# Fitting a minibinder to bacterial Ap4A hydrolase

The starting design is an 80-residue minibinder that lays a helix and a strand against bacterial diadenosine tetraphosphate (Ap4A) hydrolase. All structures and binding effects described here come from computation rather than experiment.

Target: MELHPQLLADCHHLGRFPNCHVLLHRNAVVPWLILVPETTVSDLLDLPAEQLNSVMAEAAVCAQLMKQTFGLAKINFAALGNVVPQLHLHVIGRHSGDNCWPKPVWGNLTATASYSTERVRELAEELSKLGGPSGFQVQRETN

Starting design: GLSDSEIYSKFYEQLKKKNFDDLGLSSPDGEKLKEKIARLLLSVYLAFSKLFDDDDDDDEIDVSFFFDGDFIIFEVSISS

Structure prediction before any mutation:
Amino acid sequence: MELHPQLLADCHHLGRFPNCHVLLHRNAVVPWLILVPETTVSDLLDLPAEQLNSVMAEAAVCAQLMKQTFGLAKINFAALGNVVPQLHLHVIGRHSGDNCWPKPVWGNLTATASYSTERVRELAEELSKLGGPSGFQVQRETN
Amino acid sequence: GLSDSEIYSKFYEQLKKKNFDDLGLSSPDGEKLKEKIARLLLSVYLAFSKLFDDDDDDDEIDVSFFFDGDFIIFEVSISS
Repeated sequence: MELHPQLLADCHHLGRFPNCHVLLHRNAVVPWLILVPETTVSDLLDLPAEQLNSVMAEAAVCAQLMKQTFGLAKINFAALGNVVPQLHLHVIGRHSGDNCWPKPVWGNLTATASYSTERVRELAEELSKLGGPSGFQVQRETN
Repeated sequence: GLSDSEIYSKFYEQLKKKNFDDLGLSSPDGEKLKEKIARLLLSVYLAFSKLFDDDDDDDEIDVSFFFDGDFIIFEVSISS
């Protein structure tokens, strides 16, 4: 499975869990991860139950990153595939002072920020620590 | 606590109160959609509860959802 070019254009590729690639949205104004399951299924609701459960366990580790690294305990989780047909899941850390609270991030962010290369690498390493020995593998190539 | 079946049923009952006609689905497709969403909500709840409730913090997980146009957005709150 190849990652859709638009996802790679919009995101840094952090690495992968056994079931999902993990991308970090380039706009750093809100911590925004995107998981891309290894599947040809285009709708989250059509995933086989075993794969769905594994994917959700990996999403929960991404939420753990939001709590431990960003200090955020409110997570927006969504699956949107209308523009990019490849199935992808959003895991977004939220708080009452963020750029678009209480609105969802799509279409409502009014600022932009970027991650340094060093920060992207740090976040991937944090996921590797949270994912454990058979969990998250850090992406070697920078994009 | 509640069993997996009871949690599934709680989510399904919340979904029965929503109007799914806005998603362009027929009545039989609407029921199938509700079942799929309830399973997803259960999967989210169980995955997050396992990860956050098993640590020393004993965090509680709340999962809610809302519609934004054509999208279903799930909100997970982690509280100590």

The binder's second helix covers a largely nonpolar surface running from target L44 and L45 past M56 to A63. Its second strand pairs with the target backbone at A73, I75 and F77. Salt bridges join binder K36 to target D46 and binder D59 to target K67.

Each variant is compared with the baseline, the best design so far. Edits always refer to binder residues.

## The helix and strand along the target

The first variant, L51E, is computed to be favorable and becomes the baseline. Leucine lay against target A60, V61 and Q64. Glutamate keeps those contacts and adds a hydrogen bond to Q64, so the site seems to suit a carbon stem with a polar tip. Nearby, binder D55 gains polar links to target Q64 and K67.

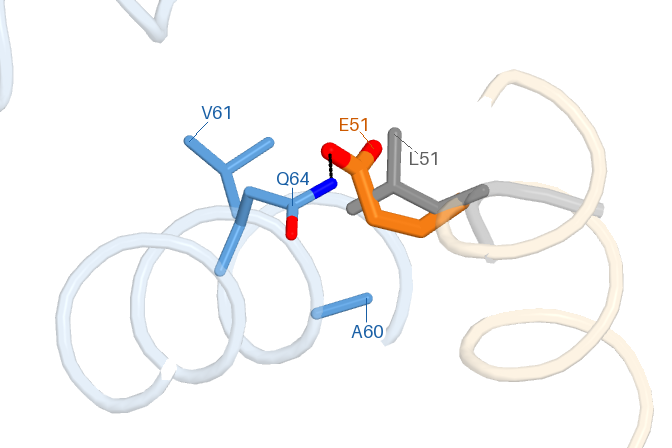
L51E beside target A60, V61 and Q64, with the old side chain gray, the new one orange and target residues blue. Only one of the repeated predictions is pictured each time, with dashes for its possible hydrogen bonds; a bond that most other predictions lack is treated as absent in the text.

With D55A and I72M, computed binding stays about level, and the baseline stands. Alanine gives up aspartate's links to target Q64 and K67, while methionine reaches target L80, which isoleucine did not. The changes may offset each other, or both may matter little.

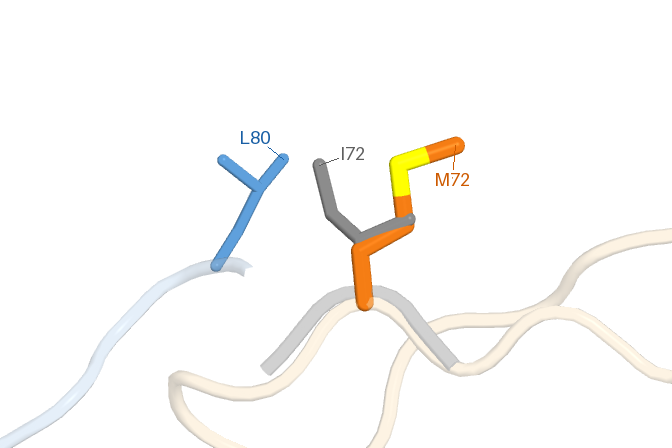
I72M with target L80.

F71Y is expected to leave affinity essentially unchanged and is not kept. Tyrosine preserves the ring's contact with target L80 and also reaches W106, but the extra contact brings no evident benefit.

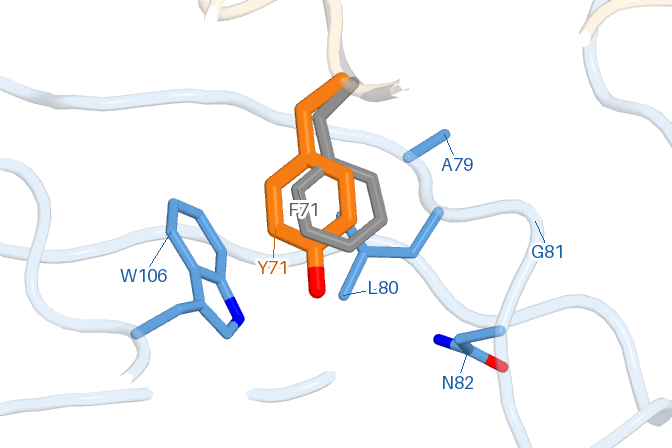
F71Y among target A79, L80, G81, N82 and W106.

Together, S43V and V76I are expected to enhance affinity, and both enter the baseline. Valine trades serine's hydrogen bond to target N53 for contact with M56, while still touching L52. Isoleucine retains the backbone bond to target I75 and adds packing against it. Both put more hydrocarbon against nonpolar neighbors, a plausible source of the gain, though their shares cannot be separated.

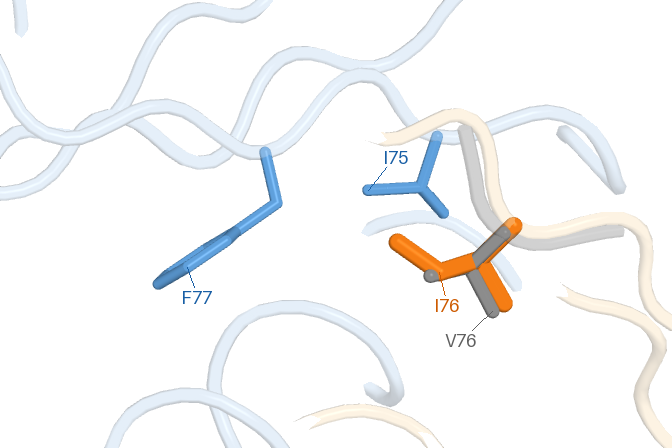
V76I beside target I75 and F77.

## The paired strand and its neighbors

Computed binding goes down sharply with I72H and I78R, which are discarded. Histidine gains a backbone bond to target A79, where isoleucine only grazed F77 and A78. At binder position 78, isoleucine rested against target K67 and bonded to the A73 backbone. Arginine loses that bond and brings a positive charge near K67. Repulsion and weaker strand pairing are likely costs, although histidine may contribute too.

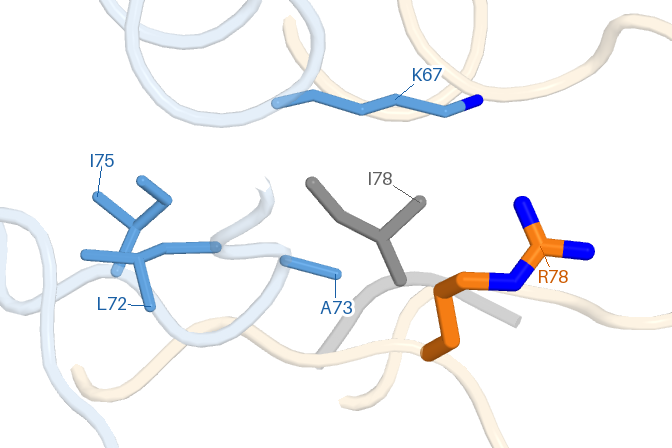
I78R near target K67, L72, A73 and I75.

I72M alone is computed to be neutral, so isoleucine stays. Methionine reaches target L45 and makes a backbone bond to A79. Since these additions bring no gain, that bond appears to be optional.

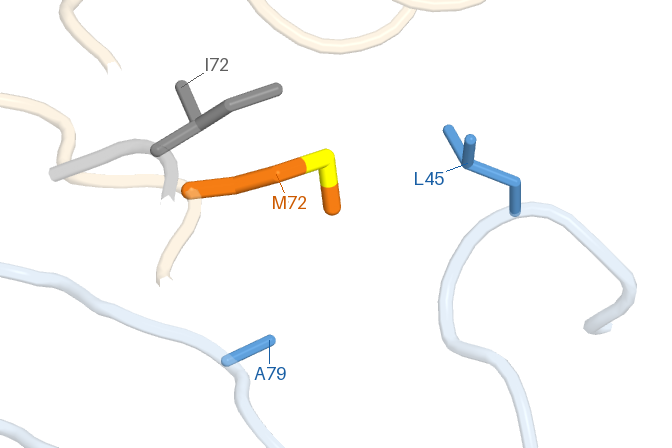
I72M with target L45 and A79.

The pair D68E and F74L is computed to be favorable and is carried forward. Glutamate touches target P104 as aspartate did, and leucine keeps phenylalanine's backbone bond and packing with target F77. Elsewhere, binder L40 regains contact with target L44 and L52, and binder K36 switches from target D43 back to D46. The fit may have shifted, but the edited residues' own contacts do not explain the improvement.

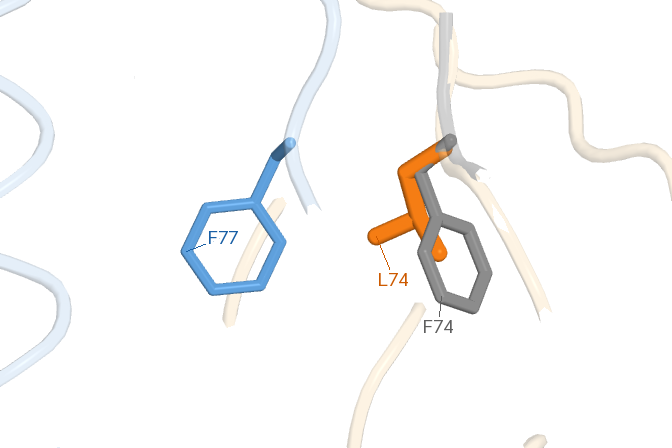
F74L against target F77.

Combining F71A with I76L is expected to reduce affinity, and neither is kept. Phenylalanine covered target L80 and N82, whereas alanine hardly reaches L80. Leucine maintains the backbone bond to target I75 and lies against that residue. Removing the ring is a plausible cost, but the change of shape at binder position 76 could also matter.

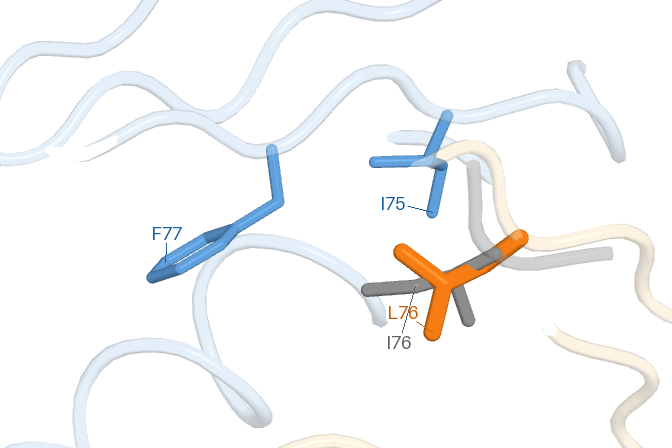
I76L beside target I75 and F77.

F71I with E75N makes little difference to computed binding, leaving the baseline in place. Isoleucine holds target L80 but loses N82, and asparagine only brushes target K74, where glutamate rested. Binder position 71 thus appears to accept a sizable nonpolar side chain without a ring.

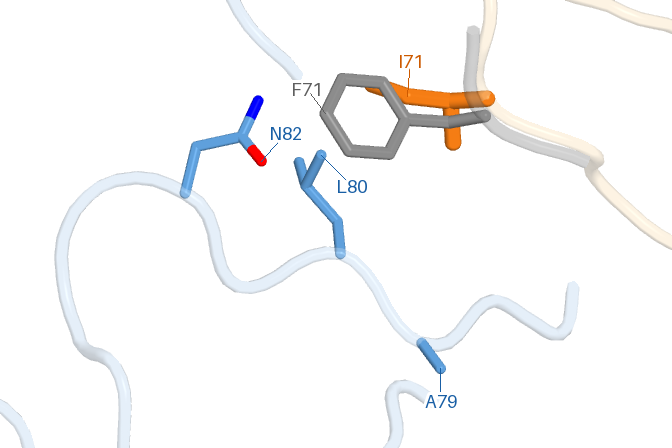
F71I near target A79, L80 and N82.

## Loops, helix face and strand edge

D70S is computed to have no appreciable effect and is set aside. Neither aspartate nor serine makes lasting contact with the target from this loop, consistent with the indifference to charge.

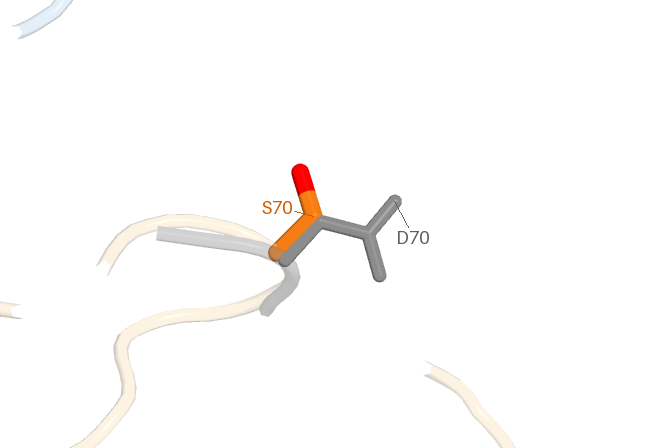
D70S, with no target residue close enough to draw.

For K32E with S77D, computed binding goes down, and the baseline is retained. Binder position 32 has no stable target contact with either charge. Aspartate loses serine's hydrogen bond to target K74 and forms no salt bridge in its place, while binder D59 loses its bridge to target K67. Both edits make an acidic binder more negative, but the responsible change is uncertain.

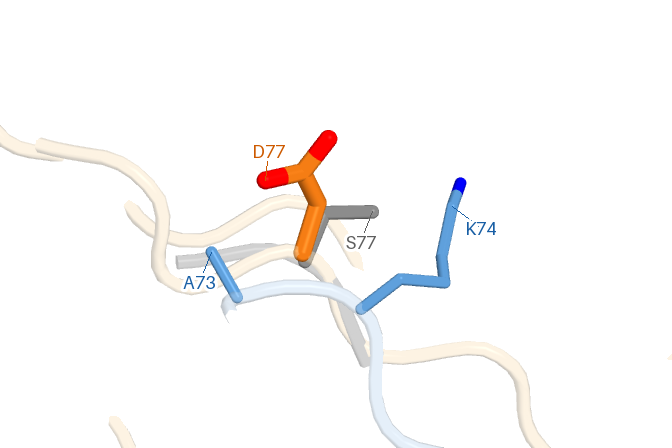
S77D near target A73 and K74.

V44K is computed to be strongly unfavorable and is dropped. Valine sat against target M56, in the middle of the nonpolar surface. With lysine, no reliable bound arrangement emerges, so its contacts cannot be described. Burying a long, charged side chain here is probably too costly.

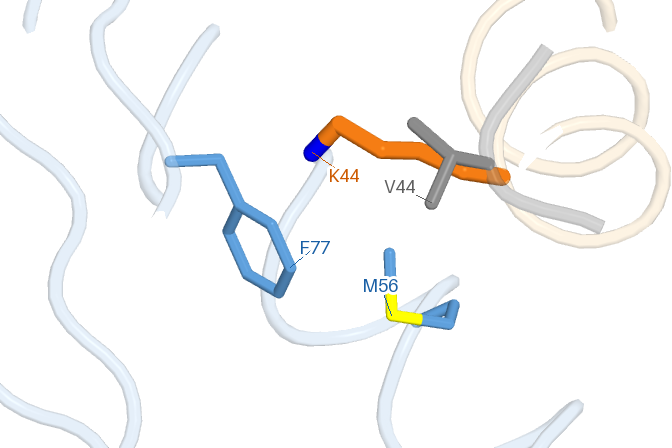
V44K with target M56 and F77.

E68D and I72L are expected to leave affinity about where it was, and are not adopted. Either acid touches target P104, and leucine skims target F77 and A78 as isoleucine did. Tolerance of the return to aspartate hints that F74L mattered more in the earlier pair, although I72L complicates the comparison.

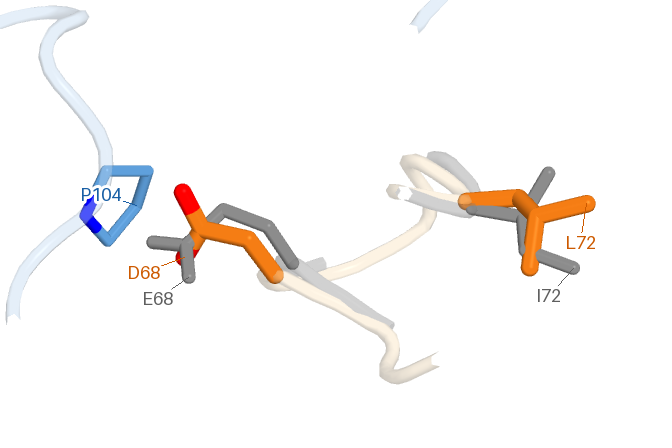
E68D and I72L, shown with target P104.

With D57E and L74I, computed binding again holds steady, so the baseline remains. The longer glutamate forms a salt bridge with target K67, which aspartate scarcely reached. Isoleucine preserves leucine's backbone bond and packing with target F77. Another acid may add little when binder D59 already pairs with that lysine.

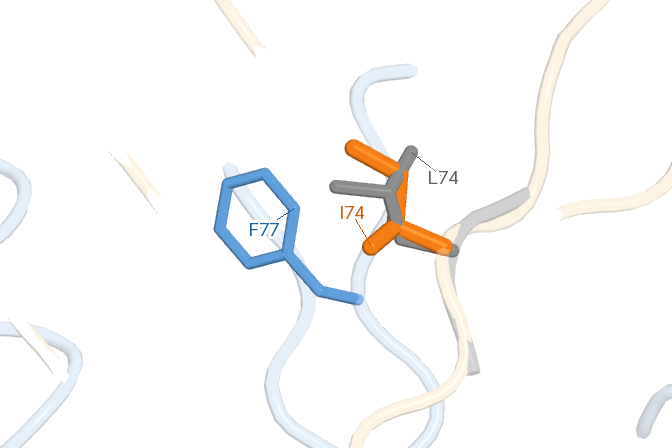
L74I against target F77.

S77T is computed to be neutral and is not retained. Threonine loses serine's hydrogen bond to target K74 and only grazes A73 and K74. The loss of that bond alone is therefore unlikely to explain the decline with K32E and S77D.

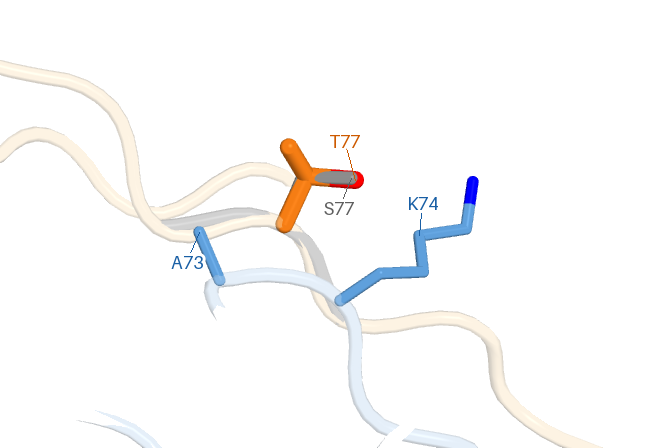
S77T near target A73 and K74.

D59Q with I72K is expected to reduce affinity greatly, and both are discarded. Glutamine loses the salt bridge to target K67, and lysine loses isoleucine's light touch on target F77 and A78. Binder E51 also loses its bond to target Q64, and binder F71 leaves target L80 and N82. Either the missing acid or the new positive charge could be unsettling the interface.

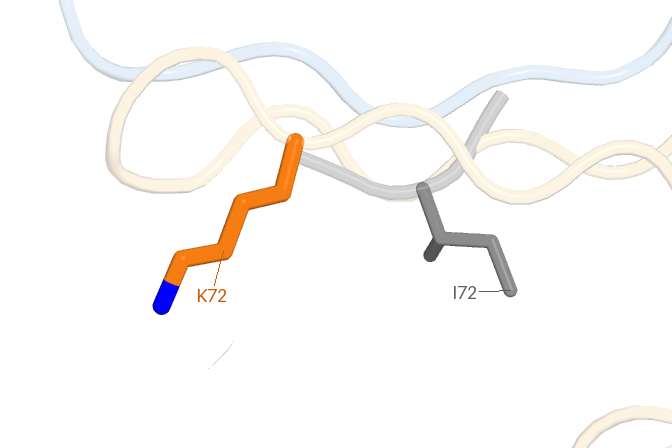
I72K, with the old binder laid onto the new pose and no target residue close enough to draw.

For A47Q with F71I, computed binding is about unchanged, and the baseline stands. Glutamine keeps alanine's contact with target M56 and extends to A57, while isoleucine again holds target L80 without N82. Binder position 47 seems to have room for a longer, uncharged side chain.

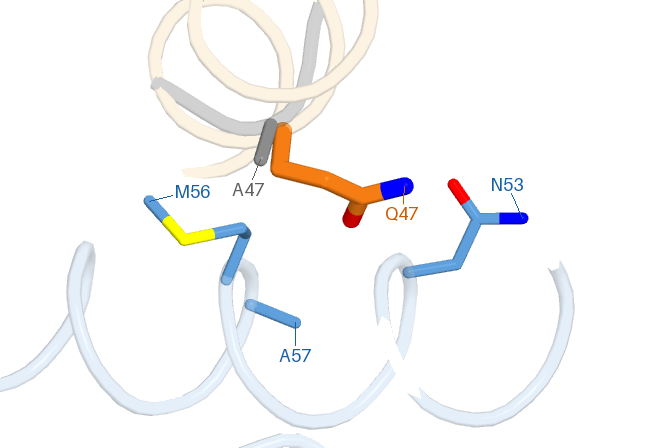
A47Q beside target N53, M56 and A57.

## What the target wants

The best design carries S43V, L51E, D68E, F74L and V76I. Its modelled interface is confident, and its computed binding is far better than that of the starting design.

Final design: GLSDSEIYSKFYEQLKKKNFDDLGLSSPDGEKLKEKIARLLLVVYLAFSKEFDDDDDDDEIDVSFFFEGDFIILEISISS

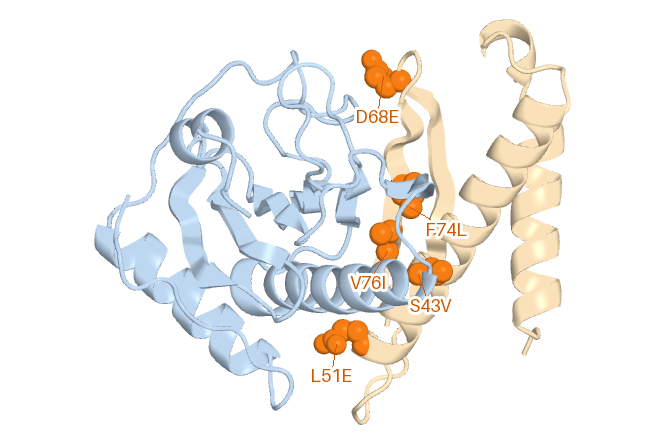
The whole final complex, with the target pale blue, the binder pale orange and side chains that differ from the start as orange spheres.

The predictions favor a nonpolar helix face over target L52, M56 and A63. Binder V43 and V44 cover its center, flanked by L40, F48 and F52, which were never varied. At the edge, they favor glutamate at binder position 51, bonding to target Q64. Binder D59 opposite target K67 seems worth keeping, though it was never edited alone.

Along the strand, they favor preserved backbone pairing with target A73, I75 and F77, with aliphatic side chains at binder positions 74, 76 and 78. Binder position 71 accepts phenylalanine, tyrosine or isoleucine against target L80, and position 72 accepts isoleucine, leucine or methionine.

The clearest thing to avoid is lysine at binder position 44. Paired edits also caution against arginine at binder position 78, histidine or lysine at 72, alanine at 71, and added acids at 32 and 77. Extra peripheral contacts often leave predicted affinity unchanged, so preserving the nonpolar center and strand pairing comes first.